# Mutations at the interface between a helical minibinder and a TipAS domain

The starting design was a 63-residue minibinder that laid two helices, joined by a short loop, against a largely helical target: a TipAS antibiotic-recognition domain-containing protein from unclassified Sphingomonadales. All structures and outcomes described here were predicted by a model, not measured in experiments.

Target sequence: MIERVARALARRNYPGASDADIDEMWEGWADDATAAIQAMREPTKQMMDTAQLDPQDDPMVSRGMAYSAWVSMIDAAAIDTGAGEG

Starting binder sequence: MSYEEVVKQVAEEFAEVFLDKLVRALENGGELTPETLERVASKAFSELIDLLRRKFREFEERQ

In silico complex, binder last:
Amino acid sequence: MIERVARALARRNYPGASDADIDEMWEGWADDATAAIQAMREPTKQMMDTAQLDPQDDPMVSRGMAYSAWVSMIDAAAIDTGAGEG
Amino acid sequence: MSYEEVVKQVAEEFAEVFLDKLVRALENGGELTPETLERVASKAFSELIDLLRRKFREFEERQ
Repeated sequence: MIERVARALARRNYPGASDADIDEMWEGWADDATAAIQAMREPTKQMMDTAQLDPQDDPMVSRGMAYSAWVSMIDAAAIDTGAGEG
Repeated sequence: MSYEEVVKQVAEEFAEVFLDKLVRALENGGELTPETLERVASKAFSELIDLLRRKFREFEERQ
């Protein structure tokens, strides 16, 4: 998961790099990729308001559930475990 | 199955969609800036909520 973001960062910084070059360098970008994902972990007030989490507009999804789902999603995206179930 | 388990399943499922959005933003000339990250996150958050809402409705219809 982090690998795909790290590869994108590496390619942006070295636009002429071959796929083989990216294969060797992407790990050096993993910390930057993780930091970018973690920077989005806390939903902003604007994000929460934009998602229309007013109970009268969408009573099935509370602000608490939305926060929990987002944080769990970010944590899953930042983990390199591949714990996916088929 | 509980609502908490639905939340966890949705979160894990959406993580790949979120990563795709971030990768596409970076590849399409986006820079790793607060503004780009906020744009990606805001759209992804809204889509996650829509997915969660659909899954909750499916869960309730099985009752």

On binder helix 1, Phe18 sat among target Ile37, Met40, Trp70, Met73 and Ile74, while binder Glu16 and Asp20 formed salt bridges with target Arg4. The loop passed target Arg12. On helix 2, binder Ala41, Ala44, Phe45 and Leu48 gathered around target Trp70, and binder Phe56 reached target Met60, Val61 and Met65. Each round introduced binder mutations into the running best and was compared with it.

## Helix 1 and the connecting loop

Round 1 tested D20N/L22P. Asp20 had paired with target Arg4, and Leu22 had rested against target Val5 and Met40. Predicted binding was greatly reduced. Asn20 offered a hydrogen bond in place of the salt bridge, and Pro22 lost target Met40. Proline probably also strained the helix, although the two mutations were not separated.

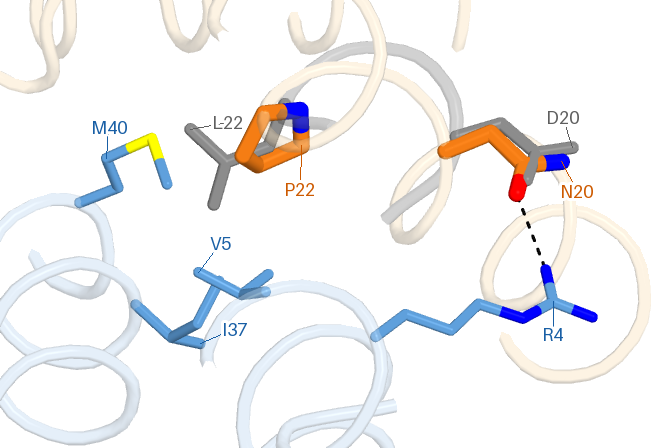
D20N/L22P beside target Arg4, Val5 and Met40, with old side chains in gray, new ones in orange and target residues in blue. Throughout, dashed lines are the polar contacts of just the one model drawn; a bond that most other predictions lack is treated as absent in the text.

Round 2 introduced G29A/G30N. Gly29 had grazed target Arg12, and Gly30 had made a backbone hydrogen bond to it. Predicted binding was essentially unchanged, and the starting design stayed. The hydrogen bond moved to Ala29, suggesting that either loop position could supply it.

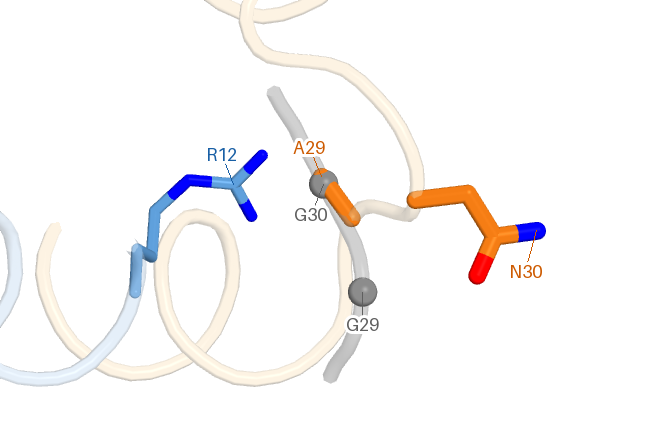
G29A/G30N beside target Arg12.

In round 3, L19W/A44V replaced Leu19, which had touched target Met1 and Ala77, and Ala44, which had faced target Trp70. The variant ranked worse. Trp19 added target Val5 and Val44 kept its partner, but binder Ala15 lost target Ala76 and Ala77, and binder Phe18 lost target Met40. The added bulk may have displaced helix 1.

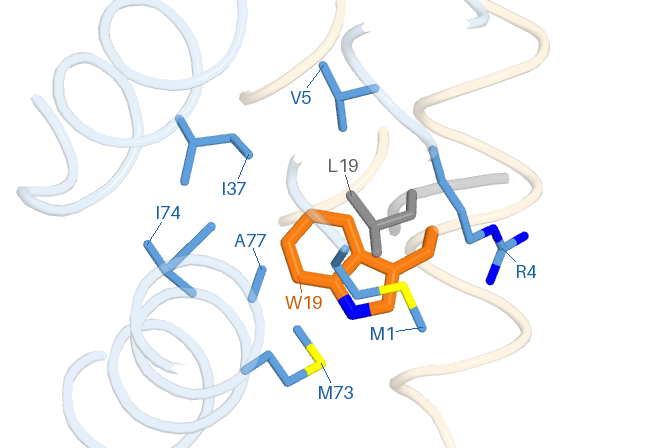
L19W among target Met1, Val5 and Ala77.

Round 4 made A11R/E27Q, where Ala11 had lain against target Ser72 and Met73 and Glu27 had skimmed target Ala8. This design underperformed in silico. Both positions kept their partners, yet binder Val7 lost target Ala69, and binder Ala15 again left target Ala76 and Ala77. A long arginine plausibly prevented close approach.

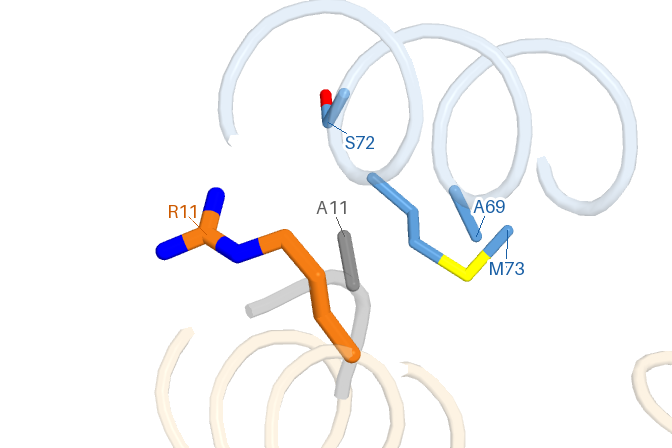
A11R opposite target Ala69, Ser72 and Met73.

## The nonpolar faces of both helices

Round 5 combined L19V/I49M. Leu19 had contacted target Met1 and Ala77, and Ile49 had contacted target Leu53, Val61 and Ala66. Predicted binding improved, and both mutations were carried forward. Val19 met target Met1 and Arg4, Met49 met target Ala51, Leu53 and Ala66, and binder Ala15 gained target Met1. The shorter valine may have let helix 1 settle, though the flexible methionine could also have contributed.

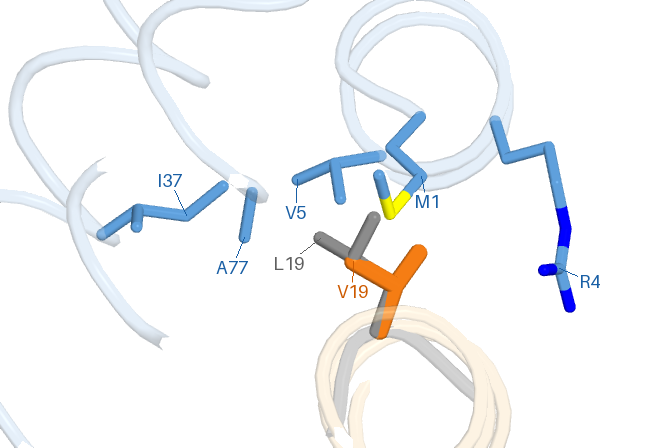
L19V near target Met1, Arg4 and Ala77.

Round 6 applied F14N/L26K/E31D/A44V. Phe14 had covered target Met73, Leu26 had touched target Ala8 and Leu9, Glu31 had brushed target Arg12, and Ala44 had faced target Trp70. By the model, the variant was far less likely to bind. Asp31 gained a salt bridge to target Arg12, but Lys26 lay against target Arg11 and Arg12, and binder Phe18 lost target Trp70. Reduced hydrophobic surface and crowded positive charges probably outweighed the new pairing.

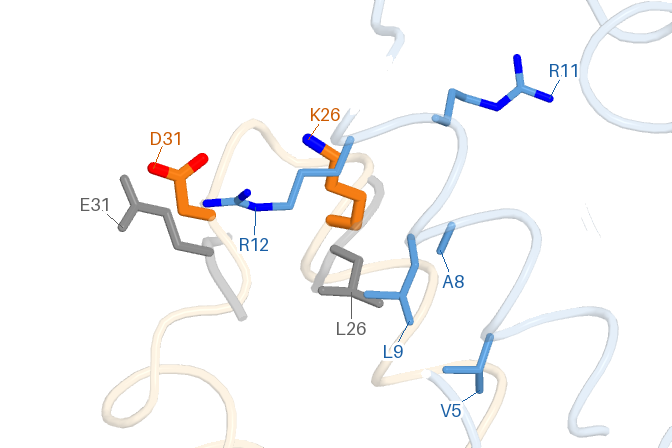
L26K/E31D with target Ala8, Leu9, Arg11 and Arg12.

Round 7 tested A11G/D20S, changing Ala11, next to target Ser72 and Met73, and Asp20, the partner of target Arg4. The design ranked about the same and was not adopted. Gly11 made only faint contact, while Ser20 hydrogen-bonded to the arginine. Neither the alanine methyl nor this salt bridge appeared essential.

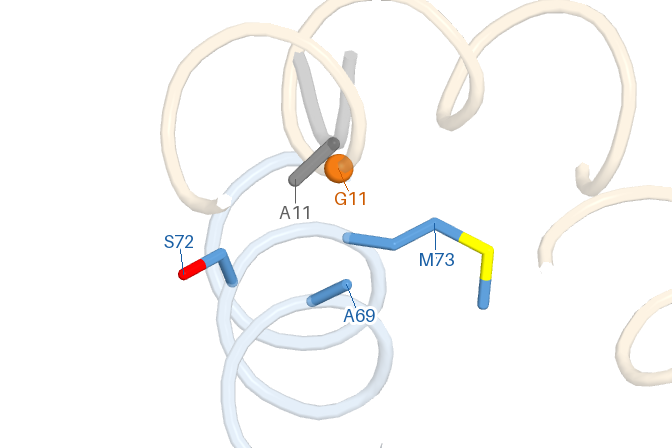
A11G facing target Ala69, Ser72 and Met73.

In round 8, Y3T/L48I altered Tyr3, which had grazed target Met65, and Leu48, which had rested on target Ala69 and Trp70. Predicted binding was reduced. Thr3 had no stable contact, and Ile48 added target Met73 while binder Ala15 lost it. Isoleucine branches close to the backbone and may have disturbed this packing, but losing the tyrosine could also have mattered.

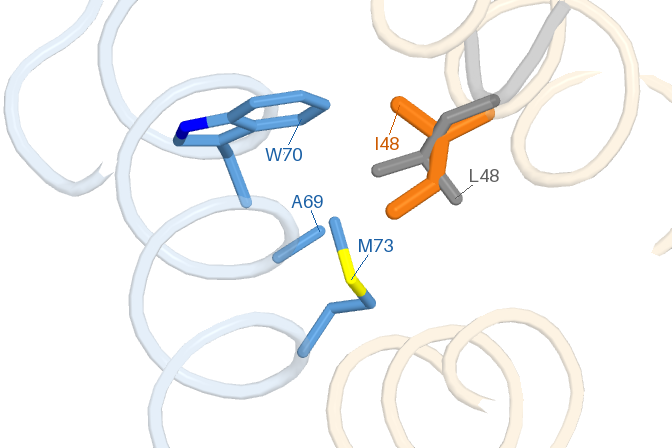
L48I against target Ala69, Trp70 and Met73.

## The end of helix 2, the loop and helix 1

Round 9 introduced G30E/F56L. In the running best, Gly30 had scarcely reached target Arg12, and Phe56 had spanned target Met60, Val61 and Met65. The variant outperformed it in silico and took its place. Binder Glu30 and Gly29 both made backbone hydrogen bonds to target Arg12. Leu56 kept only target Met65, which binder Leu52 now also touched. Better seating of the loop, the helix end or both could explain the gain.

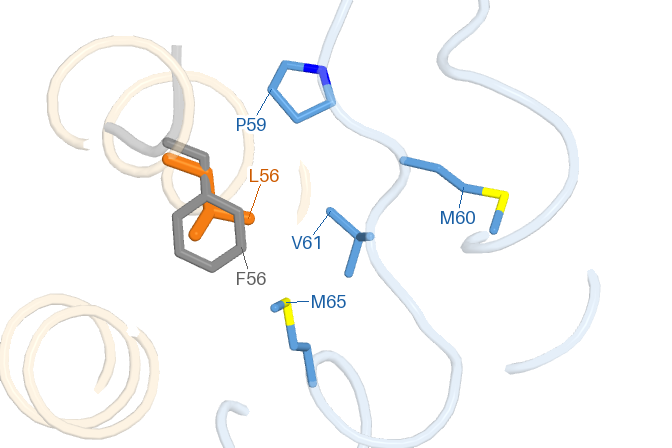
F56L beside target Pro59, Met60, Val61 and Met65.

Round 10 made F14G/A44V/L56W/E60K. Phe14, Ala44 and Leu56 had touched target Met73, Trp70 and Met65, respectively, and Glu60 had brushed target Pro59. The design ranked worse. Trp56 hydrogen-bonded to target Asp57, and Lys60 formed salt bridges with target Asp54 and Asp57. However, Gly14 hardly reached target Met73, and binder Ala15 lost target Met73 and Ala76. Peripheral gains apparently could not offset a loosened helix 1.

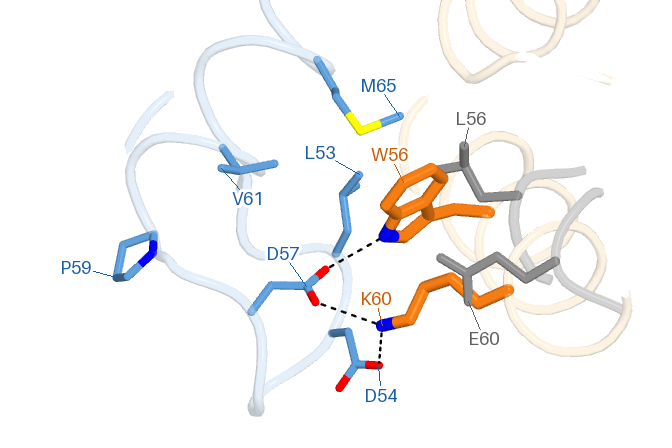
L56W/E60K with target Leu53, Asp54, Asp57 and Met65.

Round 11 paired A11G/E31R. Ala11 had contacted target Ala69, Ser72 and Met73, and Glu31 had skimmed target Arg12. Predicted binding was about unchanged, so neither mutation was kept. Both new residues touched those partners lightly, and the charge reversal was perhaps tolerated because position 31 was so weakly engaged.

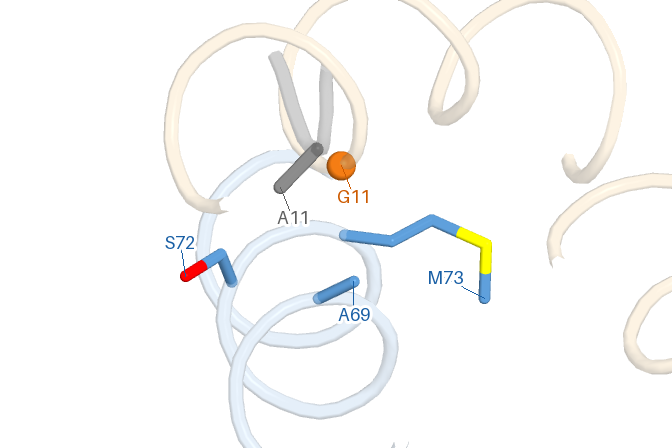
A11G alongside target Ala69, Ser72 and Met73.

In round 12, V19L/L56F restored two starting residues. Val19 had met target Met1, Arg4 and Ala77, and Leu56 had met target Met65. The model judged this design less likely to bind. Leu19 exchanged target Arg4 for Ile37, and Phe56 regained target Met60 and Val61, but binder Val7, Ala11 and Leu52 lost contacts. At least one of the smaller residues seemed to help its neighbors fit.

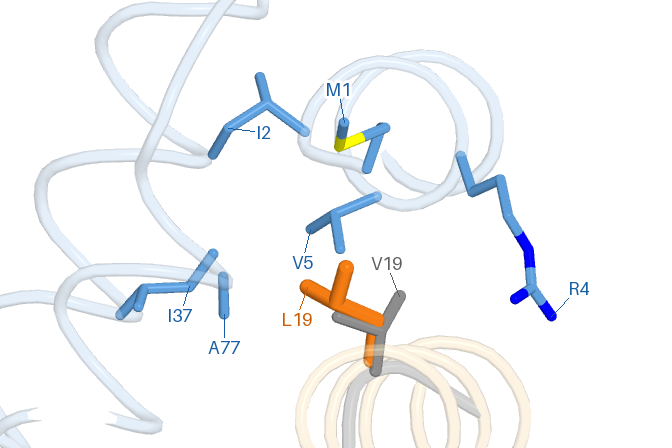
V19L among target Met1, Arg4, Ile37 and Ala77.

## The core around target Met40 and Trp70

Round 13 tested E31I/A41V/L56I/R57Y. Ala41 had nestled among target Met40, Met47 and Trp70. Glu31 had grazed target Arg12, while Leu56 and Arg57 had touched target Met65 and Pro59, respectively. The variant underperformed in silico. Val41 kept its partners and Ile56 added target Met60 and Val61, but Tyr57 made no lasting contact and binder Phe18 lost target Ile37. Crowding in the core was one possible cause.

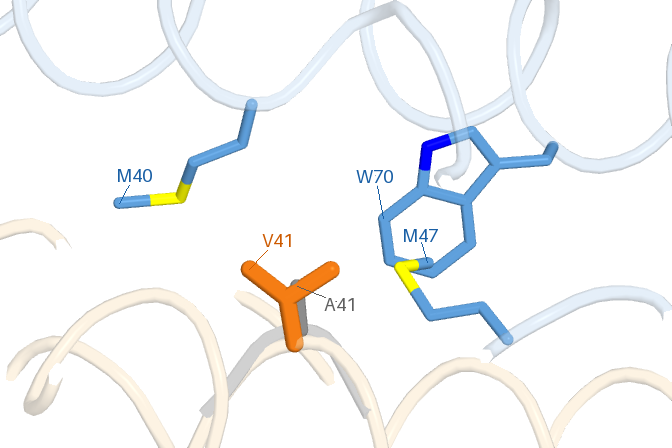
A41V among target Met40, Met47 and Trp70.

Round 14 applied A15L/F18Q/E31Q/E60V. Ala15 had fitted against target Met1, Met73, Ala76 and Ala77, and Phe18 had occupied the hydrophobic patch around target Trp70. Glu31 and Glu60 had only brushed target Arg12 and Pro59. Predicted binding was sharply reduced. The model could not place the binder reliably, so no new contacts could be assigned. Making a core residue polar while enlarging a closely enclosed alanine was the likeliest explanation.

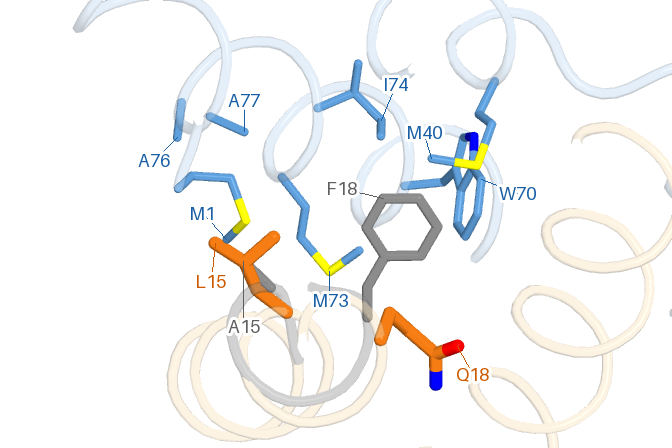
A15L/F18Q with target Met40, Trp70, Met73, Ala76 and Ala77.

## The edge along the target's first helix

Round 15 introduced A11G/E16P/L26V/E31P. Ala11 had touched target Ala69, Ser72 and Met73, and Leu26 had touched target Ala8 and Leu9. Glu16 had skimmed target Met1 and Arg4, as Glu31 had target Arg12. The variant ranked better and became the running best. Pro16 rested on target Met1, Val26 added target Arg12, and binder Leu22 gained target Ile37 and Met40. Gly11 and Pro31 made only light contact. Compact side chains may have seated helix 1 more closely, though no single mutation could be credited.

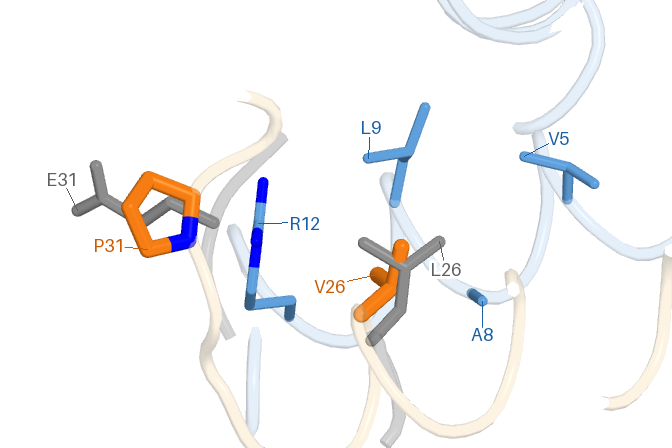
L26V/E31P near target Ala8, Leu9 and Arg12.

Round 16 made L22I/V26S/P31R/E60R. Leu22 had contacted target Val5, Ile37 and Met40, and Val26 had contacted target Ala8, Leu9 and Arg12. Pro31 had grazed that arginine, and Glu60 had lain near the like-charged target Asp58. Predicted binding was reduced. Ile22 lost target Ile37, Ser26 made little contact, and Arg31 brought positive charge near target Arg12. These costs probably exceeded any relief of repulsion at position 60.

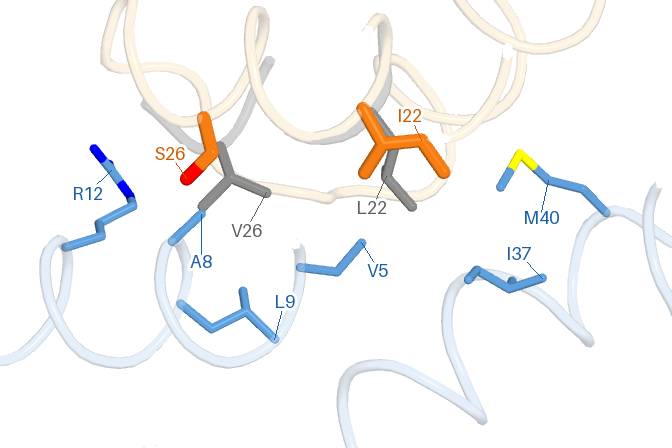
L22I/V26S with target Val5, Ala8, Leu9, Ile37 and Met40.

Round 17 tested L32F/R57F. Leu32 had lightly touched target Leu9 and Ala36, while Arg57 had hydrogen-bonded to the backbone of target Asp58 and lain against target Pro59. The design ranked worse. Phe32 engaged target Val5, Leu9 and Ala36, but Phe57 merely brushed target Met60. Loss of the arginine's interactions may have outweighed the added loop contact.

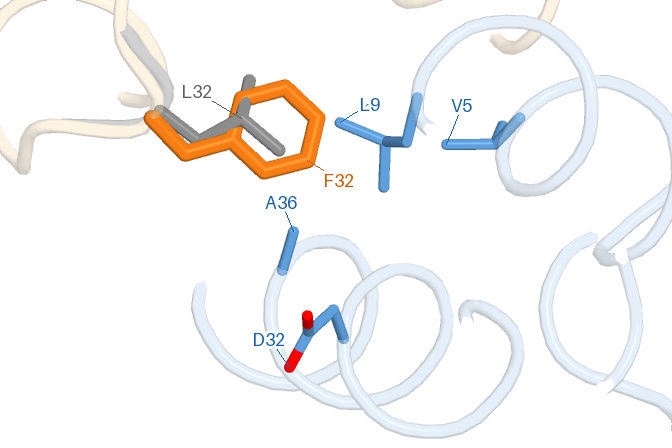
L32F beside target Val5, Leu9 and Ala36.

## The final design and the target's preferences

The overall best was the round 15 design, which carried A11G/E16P/L19V/L26V/G30E/E31P/I49M/F56L. It ranked far better than the start, and its interface was predicted with confidence.

Final binder sequence: MSYEEVVKQVGEEFAPVFVDKLVRAVENGEPLTPETLERVASKAFSELMDLLRRKLREFEERQ

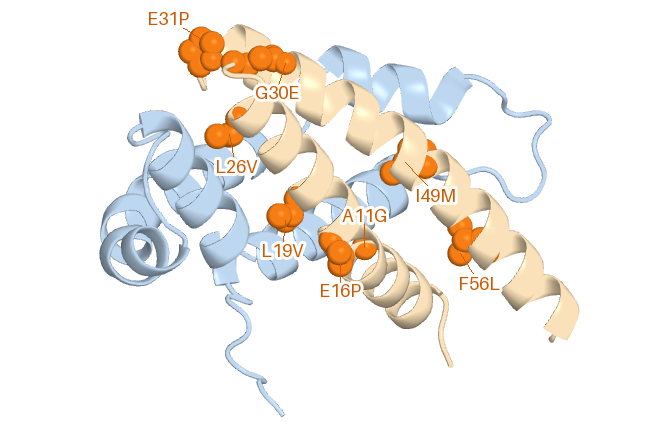
The final complex, with the target in pale blue, the binder in pale orange and side chains that differ from the start as orange spheres.

The predictions favored a preserved hydrophobic face over target Met40, Trp70 and Met73, carried by binder aromatics Phe14, Phe18 and Phe45 together with Leu22, Leu37 and Leu48. They favored small binder residues where the chains approached closely: alanine at 15, 41 and 44, and alanine or glycine at 11. Valine at 19 and 26, methionine at 49 and leucine at 56 accompanied improvements, although none was tested alone.

At the rim, the favored design made a loop backbone hydrogen bond to target Arg12 and directed binder Arg53 and Arg57 toward target Asp57 and the Asp58 backbone. Binder position 20 could meet target Arg4 with aspartate or serine.

The predictions disfavored variants that enlarged the close-fitting binder positions, removed hydrophobic side chains at 14, 18 or 26, or placed proline at 22, whereas prolines at 16 and 31 were accommodated. Added salt bridges at the edge did not rescue designs that had given up central packing.